Engineer: The target is glutamate decarboxylase from Clostridia, possibly a single domain of it.

Target sequence: MWTVIYIASDKETALKVEEAIRSEGFLVATREVMKSKRHGCYIEVIVPESEAQEAQNVILEKNL

Starting nanobody, numbered sequentially: QVQLQESGGGLVQPGGSLRLSCAASGTGSLSNSTGWYRQAPGKERELVASIVNGAAPIYAESVEGRFTISRDNVKNTLYLQMNSLKPEDTAMYYCRDFVRGSWGQGTQVTVSS

Analyst: All structures and binding outcomes here come from computation, not measurement.

Engineer: What happens with Ser33Asn, Ala56Pro and Gly101Leu, one in each of the binder's CDRs?

Analyst: They give a predicted loss. Neither this variant nor the starting design has a reliable placement on the target, so contacts cannot explain the difference. The starting design remains the current lead.

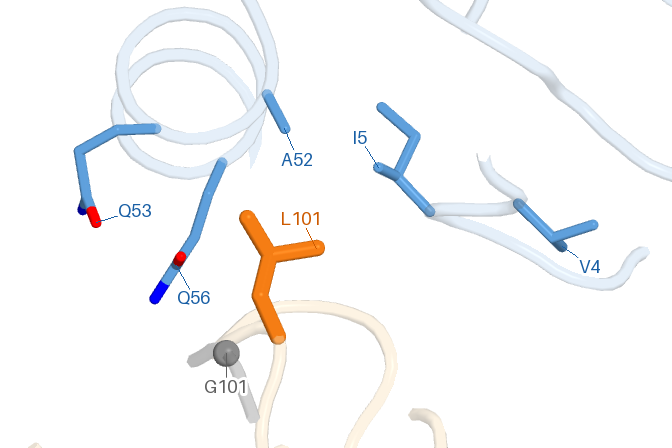
Gly101Leu near target Val4, Ile5 and Gln56, with the old side chain gray, the new one orange and target residues blue, as in all close-ups. Here and below, any dashes link polar atoms that lie close in one sampled model; the description keeps to bonds found in a majority of the models.

Engineer: What about Phe98Asn in CDR3?

Analyst: That brings a large predicted gain and becomes the current lead. The nanobody now adopts a defined pose, with its Asn98 resting against Ile7 on a target strand. I infer that the phenyl ring was too bulky to let the loop approach that strand, whereas the smaller amide fits.

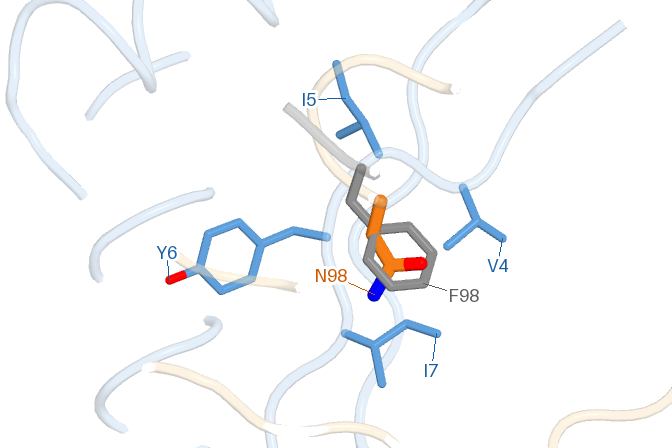
Phe98Asn with target Val4, Ile5, Tyr6 and Ile7.

Engineer: How does Ser33His in CDR1 compare?

Analyst: It is a large predicted loss. In the current lead, binder Ser33 lies against target Tyr6 and hydrogen-bonds to the backbone of target Ile7. With histidine, no dependable pose emerges. A rigid imidazole may be hard to accommodate so near the target's main chain.

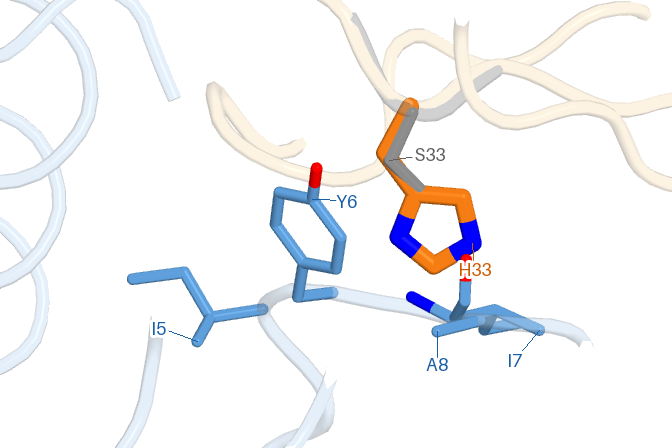
Ser33His overlaid on the earlier design's pose, with target Ile5, Tyr6, Ile7 and Ala8.

Engineer: And Ser50Glu in CDR2?

Analyst: The predicted loss is large. Binder Ser50 only grazes target Ile7, yet glutamate leaves the complex without a settled arrangement. A longer, charged side chain probably suits that hydrophobic neighbor poorly, since burying a carboxylate without a partner is costly.

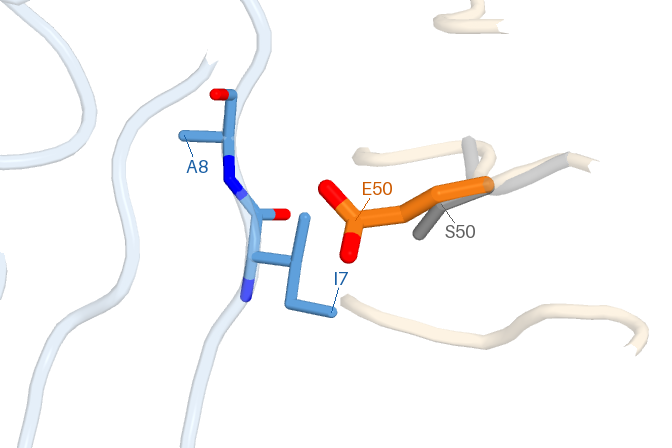
Ser50Glu superimposed on the earlier design's pose, beside target Ile7 and Ala8.

Engineer: Suppose we combine Ser33Asn, Ala55Arg and Gly101Leu.

Analyst: A large predicted gain follows, and all three carry forward in the current lead. Binder Asn33 keeps serine's contacts with target Tyr6 and the Ile7 backbone. In CDR2, Ala55 only brushed target Ser9, while Arg55 reaches a salt bridge with target Asp10 and a hydrogen bond with Thr13. In CDR3, Gly101 had no consistent partner, while Leu101 supplies a hydrophobic surface for target Ile5.

Engineer: Does anything else move?

Analyst: Binder Ile58 now meets target Ile7. Meanwhile, binder Ala56 gives up a backbone hydrogen bond to target Ser9, Asn98 eases off target Ile7, and Arg100 leaves target Gln56. No single substitution can take the credit. Ser33Asn and Gly101Leu also appeared in the first variant, alongside Ala56Pro and with Phe98 still present, so context seems to matter.

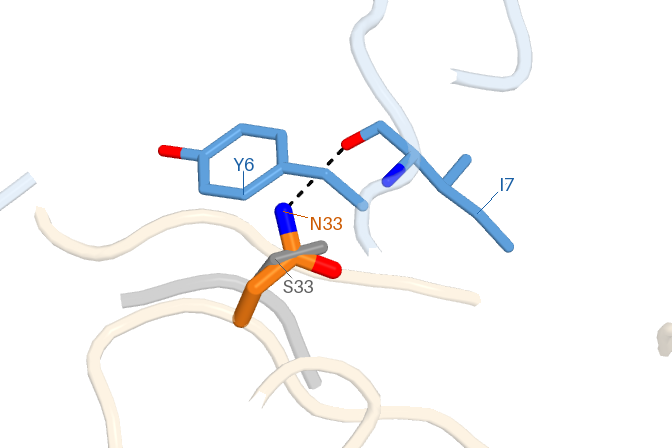
Ser33Asn with target Tyr6 and Ile7.

Engineer: What does Asn98Tyr do?

Analyst: It causes a large predicted loss. Binder Asn98 skims the target strand from Val4 to Ile7, and tyrosine there leaves no trustworthy pose. Both aromatics at this position, phenylalanine and tyrosine, fare much worse than asparagine, which suggests there is little room.

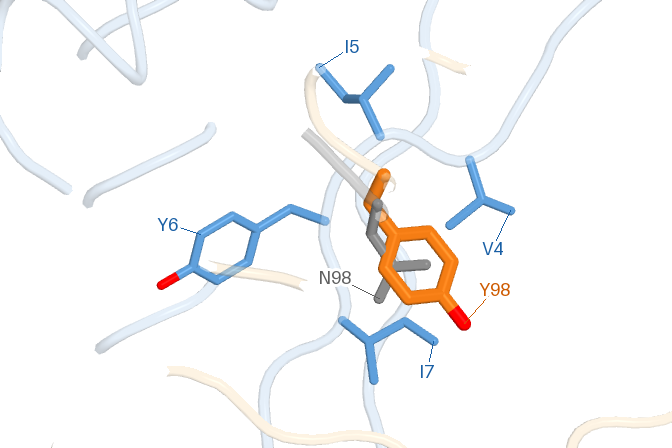
Asn98Tyr alongside the target strand from Val4 to Ile7.

Engineer: Next, Asn32Tyr, Ile58Val and Val99Asp together?

Analyst: The set comes out as a large predicted loss, with no clear docking. In the current lead, binder Asn32 in CDR1 hydrogen-bonds to the backbone of target Asn63 and Leu64, and Ile58 in CDR2 covers target Ile7, Ala8, Ser9 and Tyr42. Binder Val99 pairs backbone to backbone with target Ile5 and nestles against Tyr6 and the helix residues Gln56, Ile59 and Leu60. Aspartate would put a charge in that largely hydrophobic patch, and tyrosine lacks asparagine's amide, but this variant cannot separate the causes.

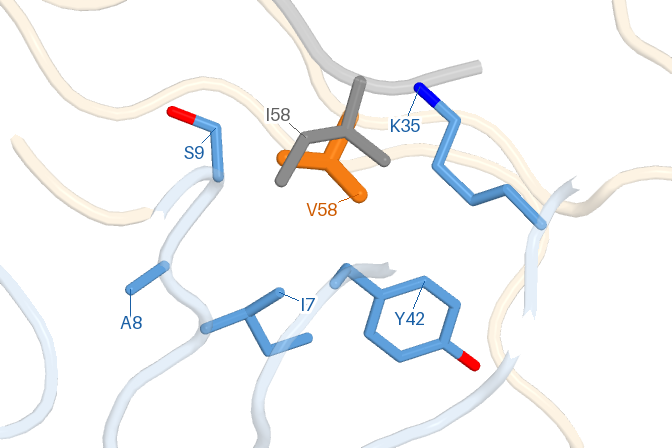
Ile58Val among target Ile7, Ala8, Ser9, Lys35 and Tyr42.

Engineer: How do Ala56Leu, Val99Trp and Leu101Tyr fare?

Analyst: They produce a large predicted loss. Binder Ala56 lightly contacts target Ser9, Val99 sits between the target's strand and helix, and Leu101 leans on target Ile5. Each replacement is bigger, and the pose becomes uncertain. Crowding is plausible, particularly from tryptophan, though none is isolated.

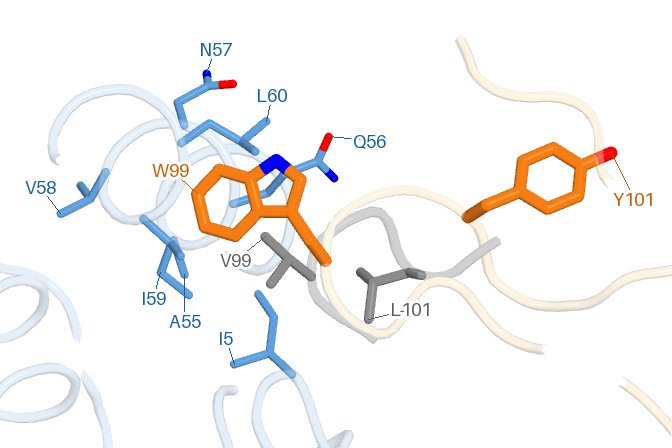
Val99Trp and Leu101Tyr laid onto the earlier design's pose, with target Ile5 and the stretch from Ala55 to Leu60.

Engineer: What about Ser50Asp and Ala56Phe with Asn98Tyr?

Analyst: Here the result is a large predicted loss. Binder Ser50's contact with target Ile7 and the light touches from Ala56 and Asn98 give way to an undefined pose. Asn98Tyr did that by itself, so we learn little about the other two, except that they don't rescue it.

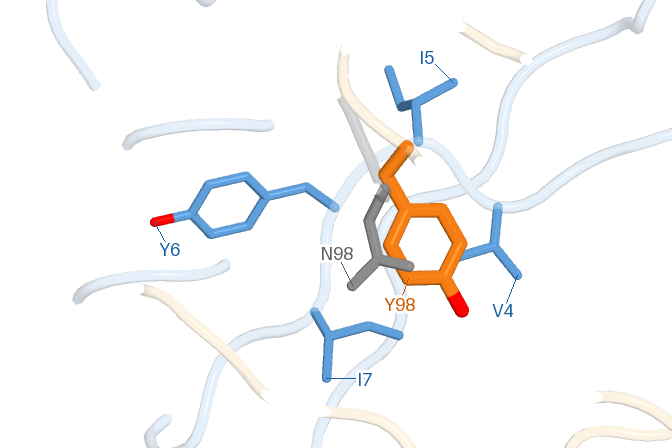
Asn98Tyr near target Val4, Ile5, Tyr6 and Ile7.

Engineer: And Asn32Lys, Asn33Ile and Leu101Glu?

Analyst: That combination gives a large predicted loss and no reliable placement. It removes both CDR1 amides, at positions that hydrogen-bond to the backbone of target Ile7, Asn63 and Leu64, and it offers target Ile5 a charge in place of leucine. Any of these could contribute.

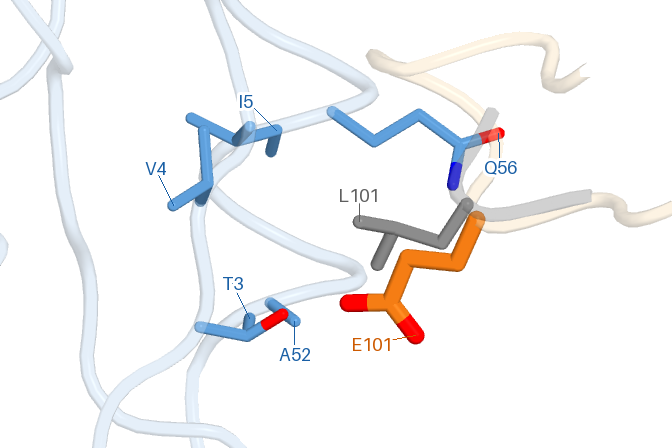
Leu101Glu overlaid on the earlier design's pose, with target Thr3, Val4, Ile5, Ala52 and Gln56.

Engineer: Take Ser50Tyr, Arg100Lys and Leu101Met.

Analyst: Together they amount to a large predicted loss. The original binder residues contact target Ile7, Leu60 and Ile5 respectively, and the variant finds no convincing pose. Lysine preserves the charge and methionine the hydrophobicity, so I suspect the bulky tyrosine most. That would fit the result with glutamate at 50, but it remains an inference.

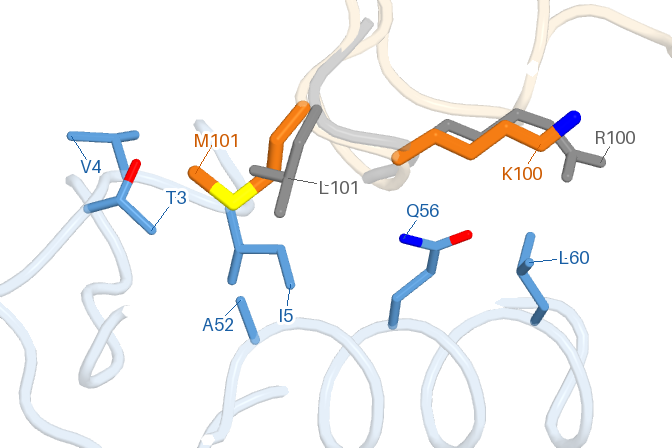
Leu101Met and Arg100Lys superimposed on the earlier design's pose, with target Val4, Ile5, Gln56 and Leu60.

Engineer: What comes of Asn33Asp, Arg96Leu and Leu101Phe?

Analyst: A large predicted loss, with the docking unresolved. Binder Arg96 in CDR3 hydrogen-bonds to the backbone of target Val4, which a leucine side chain cannot do. Aspartate at 33 keeps asparagine's shape but cannot ordinarily donate a hydrogen bond to the target Ile7 backbone. Phenylalanine presents a stiffer, broader surface to target Ile5. Their separate effects are unknown.

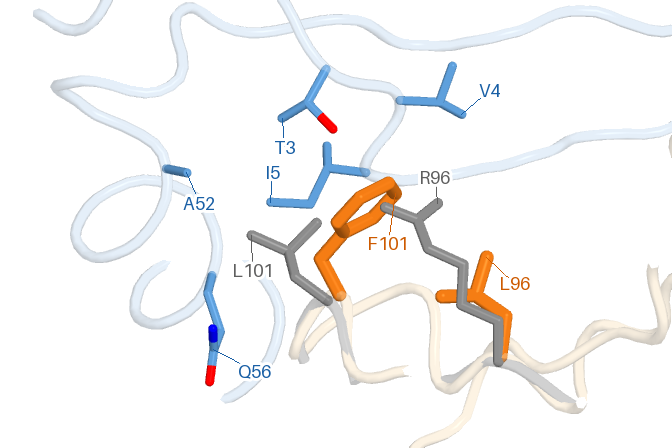
Leu101Phe and Arg96Leu laid onto the earlier design's pose, near target Thr3, Val4, Ile5 and Ala52.

Engineer: How about Ile58Val by itself?

Analyst: It yields a predicted gain and becomes the current lead. One carbon shorter, binder Val58 keeps target Ser9 and Tyr42 but releases Ile7 and Ala8. Nearby, binder Ala56 recovers its backbone hydrogen bond to target Ser9, and Tyr59 gains one to target Lys35. The smaller side chain may let CDR2 settle more closely.

Engineer: Is there a trade-off?

Analyst: Binder Arg55 loses its salt bridge with target Asp10 and ends up near the similarly charged target Lys16, so that bridge appears dispensable. The result also suggests that Asn32Tyr, Val99Asp or both were behind the earlier predicted loss involving Ile58Val.

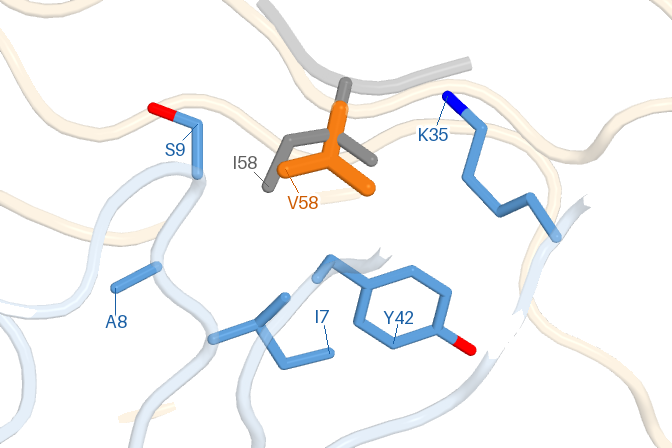
Ile58Val with target Ile7, Ala8, Ser9, Lys35 and Tyr42.

Engineer: What does Ser31Phe in CDR1 do?

Analyst: It leads to a large predicted loss. Binder Ser31 is only just in reach of target Leu60, and with phenylalanine the pose is no longer well defined. So slight a contact doesn't explain the result, though the ring might crowd the helix or reshape the loop.

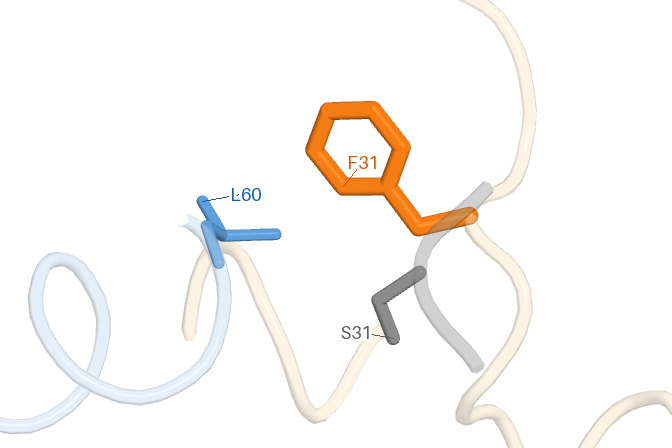
Ser31Phe beside target Leu60.

Engineer: And Asn33Gln, Val99Tyr and Arg100Thr?

Analyst: The three register a large predicted loss, without a dependable pose. Glutamine lengthens the binder side chain that meets the target Ile7 backbone, tyrosine enlarges the one between strand and helix, and threonine shortens the one lying on target Leu60. Each could upset a close fit, but I can't apportion the effect.

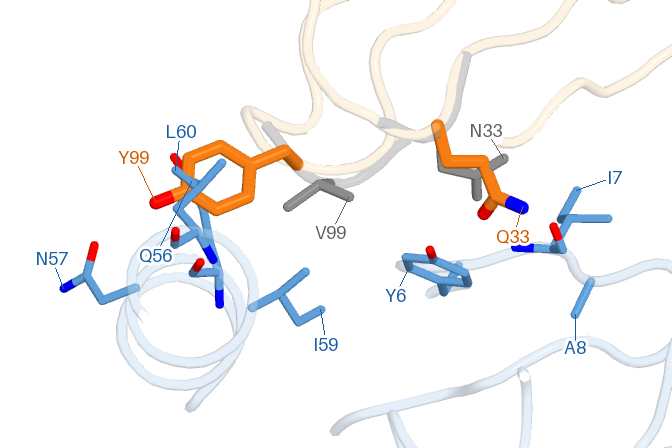
Val99Tyr and Asn33Gln overlaid on the earlier design's pose, with target Tyr6, Ile7, Gln56, Ile59 and Leu60.

Engineer: What happens with Asn32Leu?

Analyst: The outcome is a large predicted loss, and the placement becomes uncertain. Binder Asn32 touches target Leu64 and hydrogen-bonds to the backbone of Asn63 and Leu64 at the target chain's end. Leucine is similar in size but nonpolar, which points to the amide's hydrogen bonding as the important feature. The variants containing tyrosine or lysine here are consistent with that.

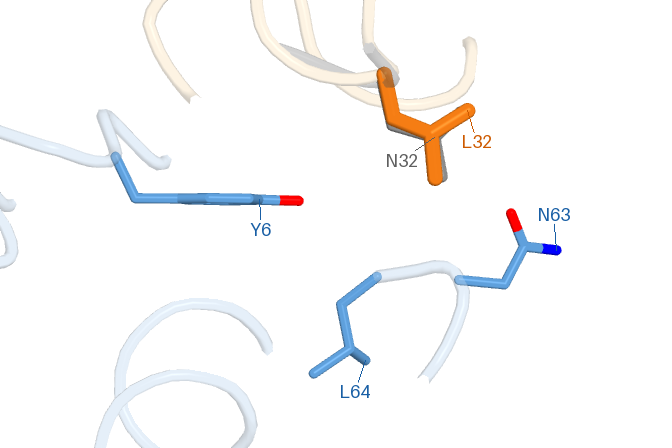
Asn32Leu superimposed on the earlier design's pose, with target Tyr6, Asn63 and Leu64.

Engineer: Which design comes out best overall?

Analyst: The one carrying Ser33Asn, Ala55Arg, Ile58Val, Phe98Asn and Gly101Leu. It shows a large predicted gain over the start and a confidently modelled interface.

Final sequence: QVQLQESGGGLVQPGGSLRLSCAASGTGSLSNNTGWYRQAPGKERELVASIVNGRAPVYAESVEGRFTISRDNVKNTLYLQMNSLKPEDTAMYYCRDNVRLSWGQGTQVTVSS

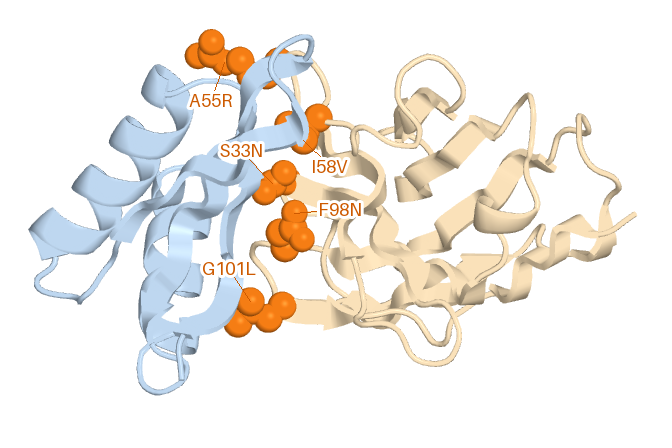
The whole final complex, with the target pale blue, the binder pale orange and side chains that differ from the start as orange spheres.

Engineer: So what does this target want from a binder?

Analyst: The predictions favor a close fit along the target strand from Val4 to Ile7, with hydrogen bonds to its backbone from binder Arg96, Asn33 and the main chain of Val99. Binder Asn32 adds a polar hold on the target's C-terminus. Aliphatic side chains supply much of the packing: binder Val99 between strand and helix, Leu101 on target Ile5, Val52 on Tyr6, Val58 on Ser9 and Tyr42, and framework Leu47 on Ile7 and Tyr42. At the edges, binder Arg55 reaches target Thr13, Arg100 rests on Leu60, and framework Glu61 and Glu64 engage Lys35, Ser36 and His39.

Engineer: And what should a design avoid?

Analyst: Mainly extra bulk. The predictions favor serine at binder positions 31 and 50, asparagine at 32 and 98, serine or asparagine at 33, and valine over isoleucine at 58. Single substitutions argue against rings at 31, 33 and 98, glutamate at 50 and leucine at 32. Aromatic or acidic residues at 99 and 101 also look unfavorable, though that evidence comes only from combined substitutions.